# A helical minibinder on a fungal lectin domain

The surface covered by this binder was mostly loops, with a few short stretches of strand and several aromatic side chains. It belonged to a ricin B lectin domain-containing protein from Mycena venus, and our 78-residue minibinder laid two helices across it. The structures were computed rather than measured, so every effect on binding is a prediction.

Target sequence: MILSDFQGNILDNSFANPKFPPIANNAVIGQSPNSPPTGTGQQWMWRTANATLGTLSIQNAVNGVWLSYPGATNPDQLSSFVGATTQLSQSQALAFRLFCSDTENSTYIAERESGFMLTSWPAEIGSPTTPVTYDGGALRPEQLWTFEYQPSA

Starting binder: NEEDEEFARRALSQIMSMFSRFMRRLRRGGSRSRRQLRAEARMLLQMARRFLESPEMDDEARKVAEEMMEFLERFLRR

The two are predicted to dock like this:
């Protein structure tokens, strides 16, 4: 799937390259769409985190890393405005709860413990790359993600 | 090898371009908010850290990345 933000940027595993081993704590960003986004660091997959609680983890399709944050490699708690990063193992992945909106294929993505939401920041004109953080939720447009399923690569 | 070195060089060039734009915004004083600038600084810092851990990084590029990271770390401490 491809996750688009309010401004048309895509959730991106920065500099992901299938020829190289993945690294821990790689930056996750908002980026202009690749041509095409599939088969690149812009392609993600939903994974069950806990079926009973209805939570999901998000895995990158290119190199198998997991949407998370820097503190996941050390015992720590997710805090506000922490930048999104990927981690190598599912045990280090964040678990999310989805809050679907009335708009088809759109959702808020909240971390299950804190309730902080995956948030994309506004871009400046001519600046195609933007931060992605976990922020306190107010159901703002910056926290709404549109998802599109793609044919398997 | 040459492919790894070329990839790292292109990525660093992109990061440096982003850093230059960040610095222009900081100097103009027309940035949206301190929170926006801090979020951008954290993003740049995290992207640059990748290259300090790369064995393919030459000494000149590593020094440039280290200087950029030192500036960003000071900015975030404010």
């Amino acid at each position: 799937m491809i996750l688009s933000d309010f401004q048309g940027n895509i959730l991106d595993n920065s500099f992901a390259n299938p020829k190289f081993p993945p690294i821990a704590n790689n930056a996750v960003i908002g980026q202009s769409p690749n041509s095409p986004p599939t088969g690149t660091g812009q392609q993600w997959m939903w994974r069950t985190a806990n079926a009973t609680l209805g939570t999901l983890s998000i895995q990158n399709a290119v190199n198998g890393v997991w949407l998370s944050y820097p503190g996941a490699t050390n015992p720590d708690q997710l805090s506000s405005f922490v930048g999104a990063t990927t981690q190598l193992s599912q045990s280090q992945a964040l678990a999310f709860r989805l809050f679907c909106s009335d708009t088809e294929n759109s959702t808020y993505i909240a971390e299950r413990e804190s309730g902080f939401m995956l948030t994309s920041w506004p871009a400046e004109i001519g600046s195609p790359t933007t931060p992605v953080t976990y922020d306190g939720g107010a159901l703002r447009p910056e926290q709404l993600w549109t998802f599109e399923y793609q044919p398997s690569a | 090898n040459e492919e790894d070195e070329e990839f790292a060089r292109r990525a660093l060039s992109q990061i440096m371009s982003m850093f230059s734009r960040f610095m222009r915004r900081l100097r103009r004083g027309g940035s949206r908010s301190r929170r926006q600038l801090r979020a951008e600084a954290r993003m740049l810092l995290q992207m640059a850290r990748r290259f300090l851990e790369s064995p393919e990084m030459d000494d000149e590029a590593r020094k440039v990345a280290e200087e950029m990271m030192e500036f960003l770390e000071r900015f975030l401490r404010r």

Each variant carried mutations in the binder and was compared with its parent, the best design up to that point.

## The two helical faces

We began with D4L, R32F, R35Y and M43L. On the target, these positions had touched F20, A123/E124, F81/W121 and I29/T129/T130/P131, respectively. Once the mutations were made, the predicted interaction was severely undermined. The binder could not be placed reliably, and no single mutation could be blamed.

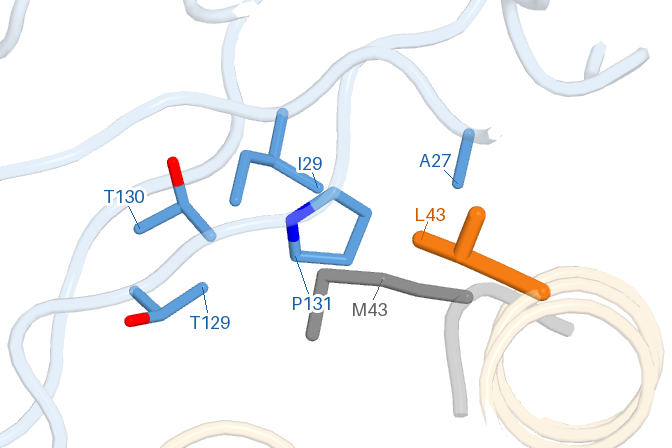
M43L near target I29, T129 and P131, with the old side chain gray, the new one orange and target residues blue. Throughout, dashed lines are the polar contacts of just the one model drawn; a bond that most other predictions lack is treated as absent in the text.

D4A shortened a first-helix residue resting against target F20. It was worth a look, because it improved predicted binding. Alanine still touched F20, so the gain may have come from replacing aspartate, a poor helix former. This variant became the parent.

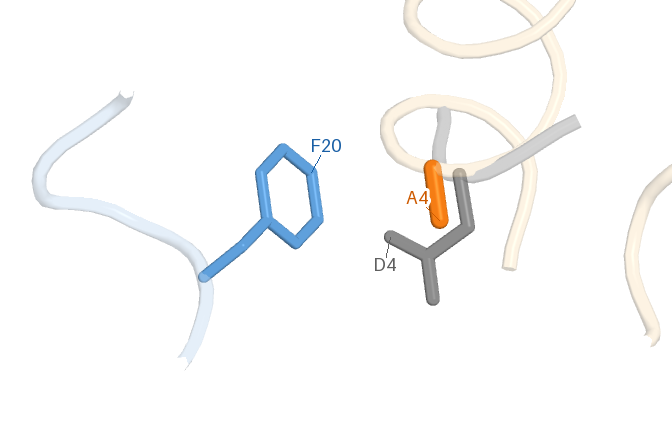
D4A beside target F20.

F7W enlarged a ring that met target F15, N17 and F20. Relative to the parent, it made the modelled interaction far weaker. Tryptophan hydrogen-bonded to the target F15 backbone but left N17, while binder R50 lost its backbone hydrogen bonds and binder F51 lost contact with F15. The larger ring probably disturbed the shared fit around that loop.

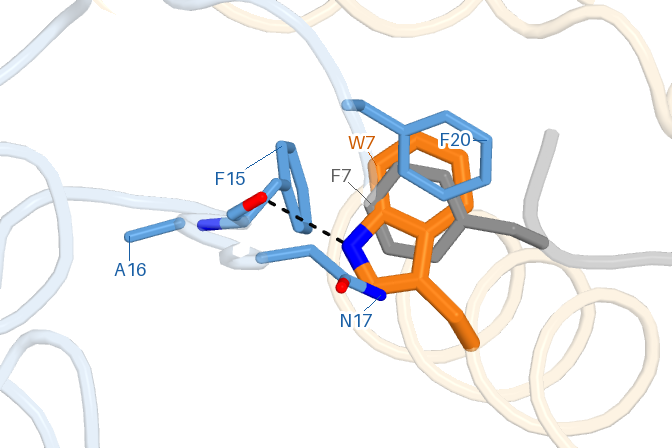
F7W among target F15, N17 and F20.

A4E returned an acid to the position beside target F20. With it in place, predicted binding was essentially preserved, and the parent kept alanine. Glutamate also touched F20. Since it suits helices better than aspartate, the earlier gain more likely reflected helix preference than charge.

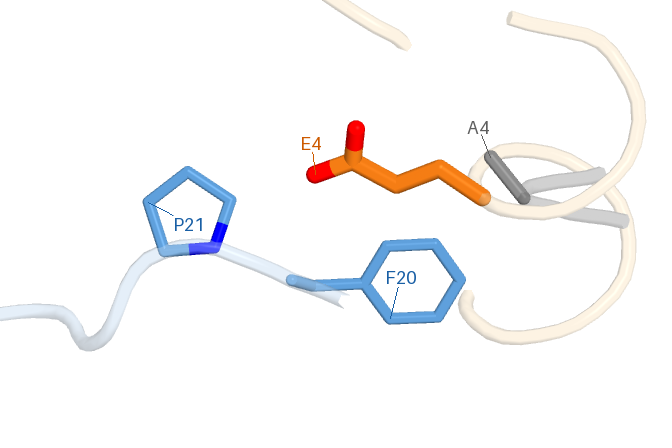
A4E near target F20 and P21.

## The aromatic patches and their surroundings

Next came E3Q, R35M, Q36L and Q46E. Binder E3 had formed a salt bridge with target K19, binder R35 and Q36 had covered target F81, W121 and P122, and binder Q46 had hydrogen-bonded to the target N25 backbone. The set deserved a look because it impaired predicted binding. Methionine and leucine retained aromatic contacts, but the salt bridge and the bonds to target P122 and N25 vanished, plausibly contributing to the decline.

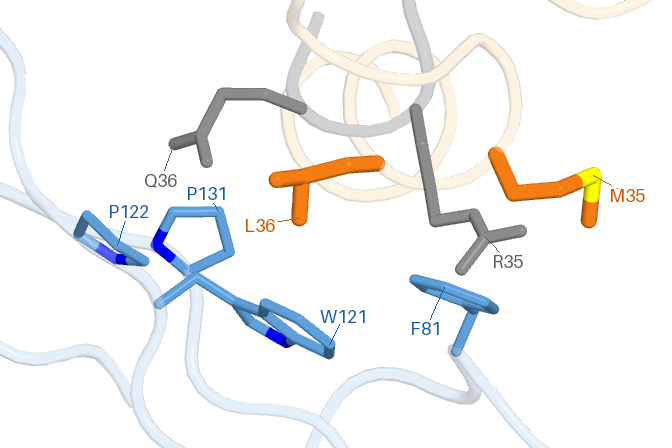
Q36L and R35M near target F81, W121 and P122.

A11F put a ring where a methyl group had touched target F15. Compared with the parent, predicted binding was much weaker. The new ring reached F15, but binder I15 and F51 no longer did, suggesting that it crowded out its neighbours.

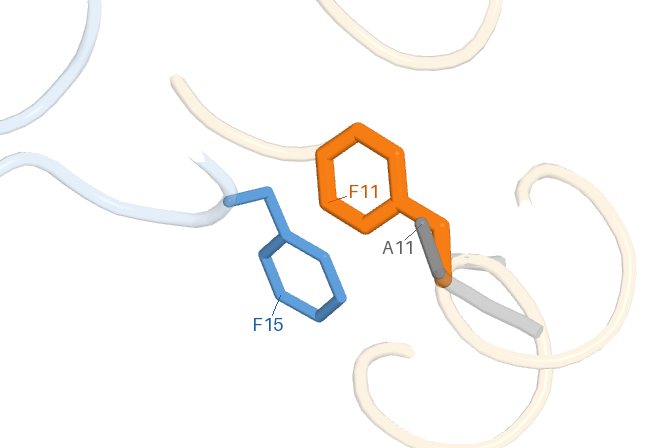
A11F beside target F15.

F7L replaced the ring lying against target F15, N17 and F20 with a branched side chain. Once it was made, the computed interaction was badly undermined. No dependable bound arrangement emerged. Taken with F7W, this suggested that the site preferred phenylalanine's particular size and flat shape.

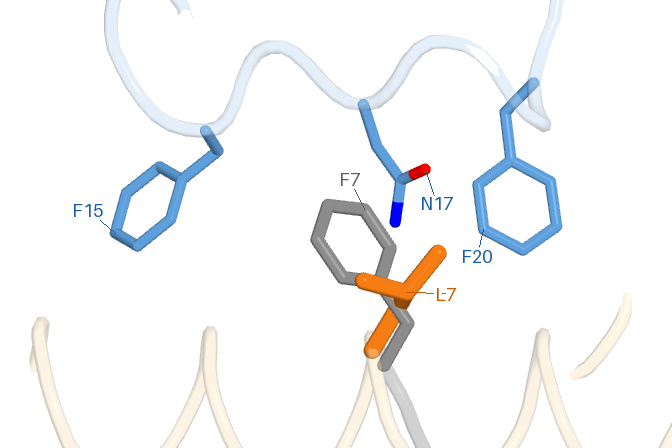
F7L laid onto the parent's pose, near target F15, N17 and F20.

E3L, M18D, Q46N and R50Y came together. The first three positions had contacted target K19, T129 and N25/A27/T85, while binder R50 had hydrogen-bonded to target S14, F15 and N26. This combination merited attention because it reduced predicted binding. Aspartate gained a hydrogen bond to T129, and tyrosine still leaned on target F15 and I23, but the polar links from binder positions 3, 46 and 50 disappeared, perhaps outweighing that gain.

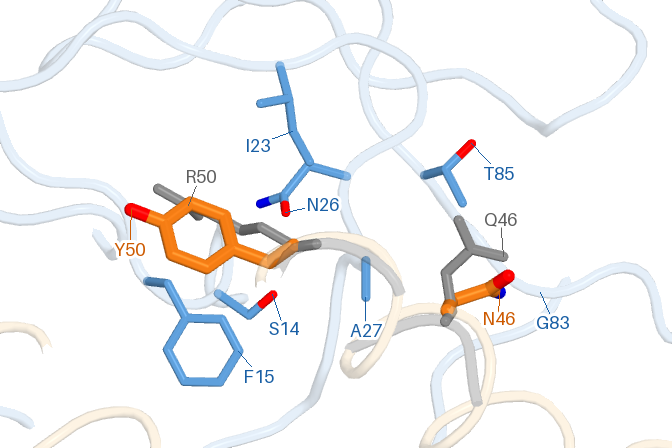
R50Y and Q46N near target F15, I23, N26 and T85.

Another variant combined E3D, Q36N, R42F and M43Y. The original residues had, in turn, paired with target K19, met W121 and P122, grazed F81, and nestled against I29 and T129 through P131. Relative to the parent, the predicted interaction was far weaker. The binder's placement was uncertain. Tyrosine may have been too bulky at position 43, but that mutation was never isolated.

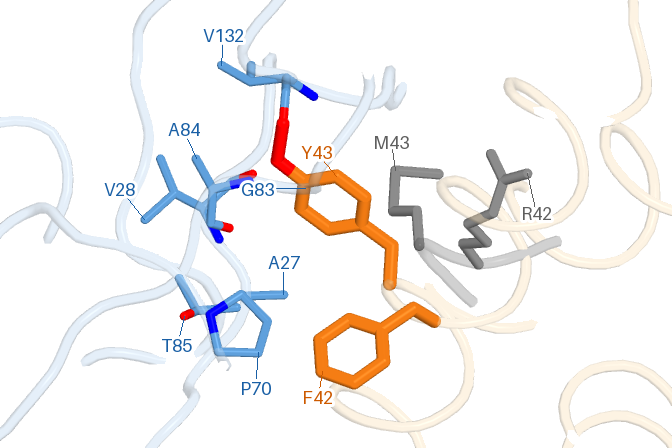
M43Y and R42F near target A27, V28, P70 and T85.

A4Y, F7E, A11L and R35Y altered three residues facing the target's F15/F20 loop and one facing its F81 and W121. After these mutations, modelled binding fell sharply. Glutamate at position 7 retained only target F20, binder F51 lost target F15, and binder Q46 lost its backbone hydrogen bond. Removing the binder's F7 ring was a likely contributor, given the single mutations there.

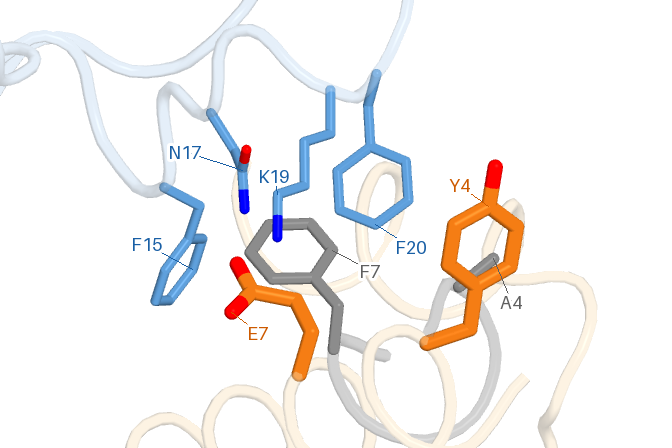
F7E and A4Y near target F15, N17, K19 and F20.

## Around target P131 and F15

E40D shortened an acid that lay against target P131. This small change was worth examining, because it impaired predicted binding. Aspartate only brushed the proline, and binder Q36 and R50 lost hydrogen bonds to target P122 and S14, respectively. With charge unchanged, reach or helix preference probably mattered.

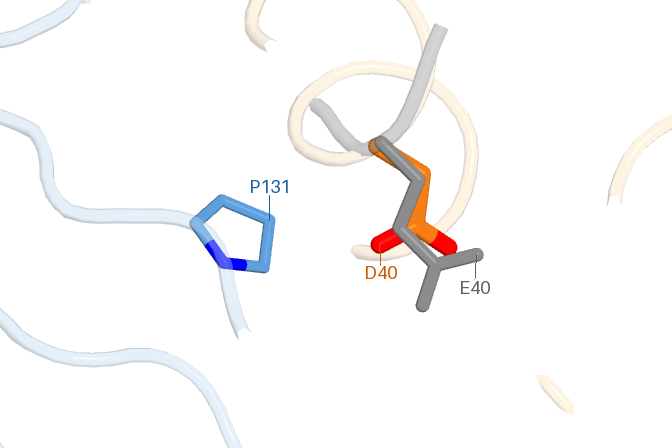
E40D beside target P131.

Then came Q14N, I15L, R35L and R50N. Binder Q14, I15 and R50 had all touched target F15, and binder R35 had met target F81 and W121. Against the parent, the computed interaction was much weaker. There was no trustworthy pose to interpret, although changing so much around F15 may have spoiled its fit.

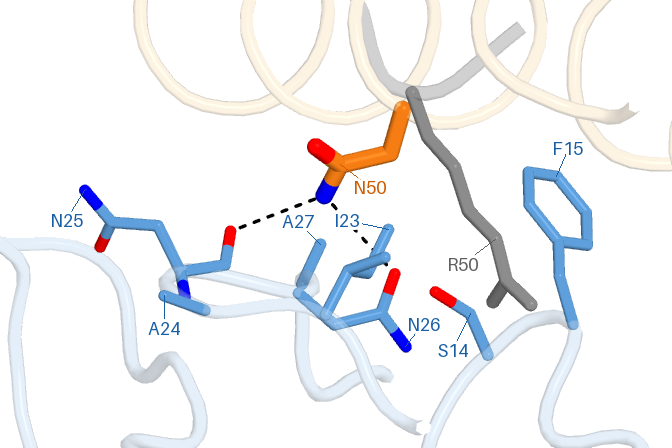
R50N near target S14, F15, I23 and N26.

Q14V changed just one of those neighbours of target F15. Once it was introduced, predicted binding was greatly weakened. The binder again lacked a reliable position, so contacts offered no explanation. Valine is shorter, lacks the amide and favours helices less, and any of these could have mattered.

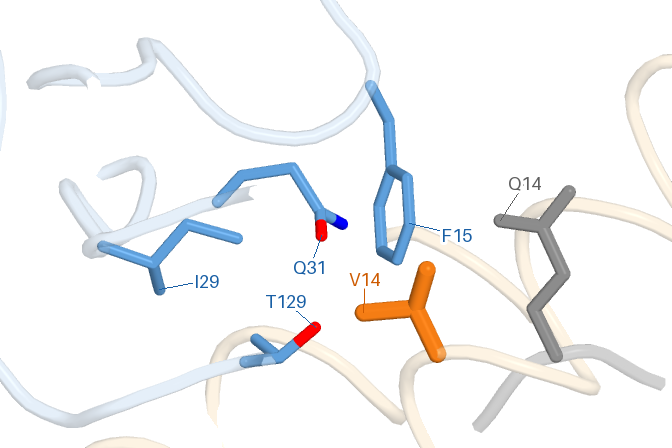
Q14V among target F15, I29, Q31 and T129.

A11V, E40T, Q46N and F51K followed. Binder A11 and F51 had touched target F15, binder E40 target P131, and binder Q46 target N25, A27 and T85. The variant was of interest because it lowered predicted binding. Valine kept F15, but lysine made no lasting contact, threonine only skimmed P131, and asparagine held only T85. Several lost contacts may have added up.

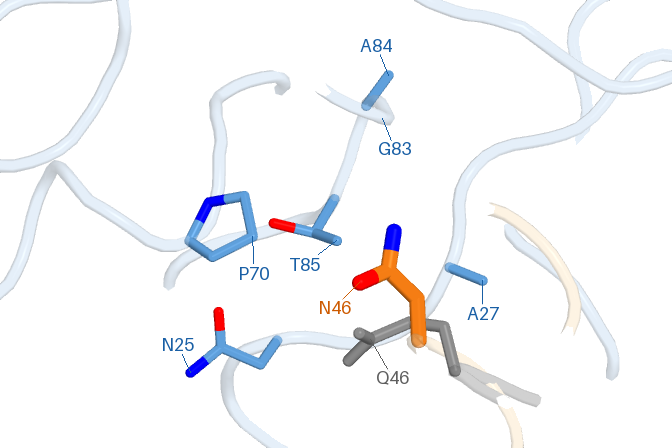
Q46N near target N25, A27 and T85.

## The target loops bearing F15 and E124

F7A, A11V, R21H and E40Q spanned both loops. Binder F7 and A11 had shared target F15, binder R21 had grazed target S127 and P128, and binder E40 had met target P131. Relative to the parent, these mutations made the predicted interaction far weaker. The bound geometry was unresolved, but the result was consistent with every other replacement of binder F7.

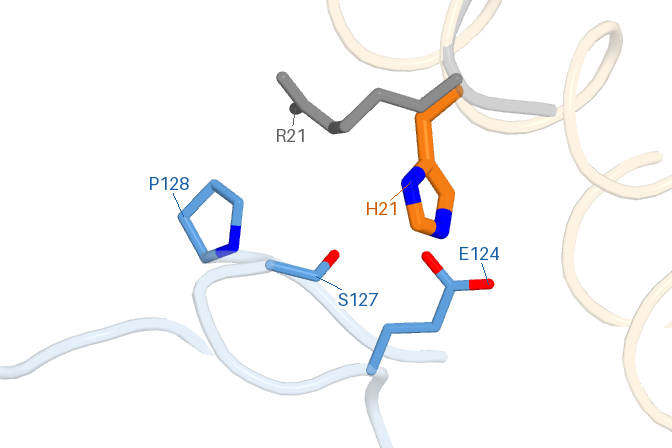
R21H laid onto the parent's pose, near target E124, S127 and P128.

R50Q replaced the arginine that hydrogen-bonded to target N26 and the S14 and F15 backbone while lying against F15 and I23. Once it was made, the modelled interaction was undermined. Glutamine retained only the I23 contact, probably because it lacked arginine's reach and its spread of hydrogen-bond donors.

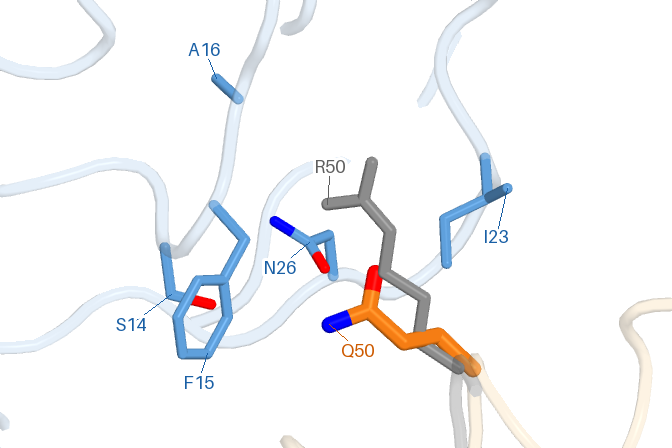
R50Q near target S14, F15, I23 and N26.

E5R, M18L, A39P and E40H arrived together. Binder E5 had made no persistent contact, while the other three had touched target T129, W121/P131 and P131, respectively. The set was worth a look, because it improved predicted binding. Arginine stayed off the interface, and leucine and proline kept their predecessors' partners. Histidine retained target P131, reached E124 and I125, and hydrogen-bonded to the P122 backbone, a bond that binder Q36 gave up. Binder R21 gained target G126 and S127, while binder R35 and Q36 left target W121. Broader coverage of this loop may explain the gain, though no mutation could be credited alone. All four were carried forward.

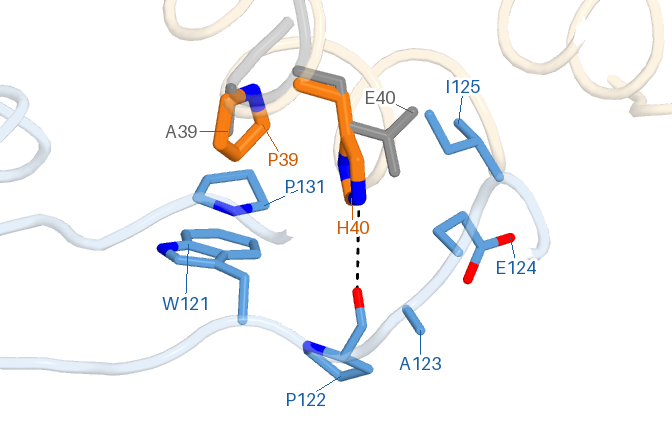
E40H and A39P near target W121, P122, E124, I125 and P131.

## The whole interface

That last variant was the best overall. It carried D4A, E5R, M18L, A39P and E40H, and its predicted binding was far better than that of the starting design, with a confidently modelled interface.

Final binder: NEEAREFARRALSQIMSLFSRFMRRLRRGGSRSRRQLRPHARMLLQMARRFLESPEMDDEARKVAEEMMEFLERFLRR

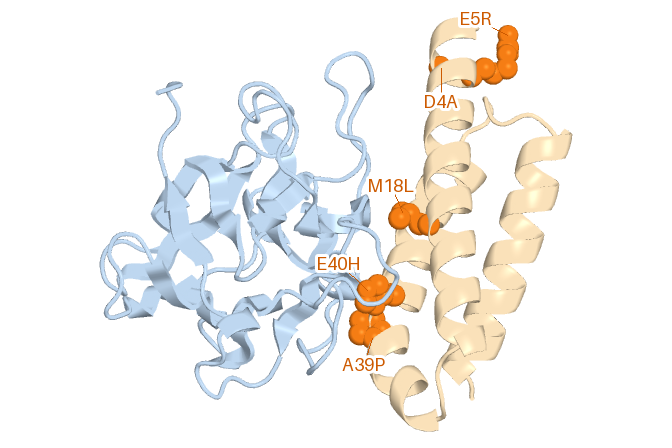
The final complex, with the target pale blue, the binder pale orange and side chains that differ from the start as orange spheres.

So what did this target want? The predictions favoured a close fit around target F15 and F20, with phenylalanine at binder position 7, a small alanine at 11 and glutamine at 14, accompanied by binder I15, M47 and F51. Position 4 did better with a helix-friendly alanine or glutamate, and position 50 with an arginine able to bond to the target's backbone.

Further along, where the evidence came mostly from combined mutations, they favoured keeping binder M43 against target I29 and T129 through P131, and binder Q46 within reach of the target N25 backbone. Histidine at binder position 40 suited the target's P122 to P131 loop, in company with leucine at 18 and proline at 39.

The predictions argued against swapping the ring at binder position 7, putting a bulky ring at 11, placing valine at 14, or shortening 40 to aspartate or 50 to glutamine. Above all, they favoured leaving the arrangement around target F15 intact.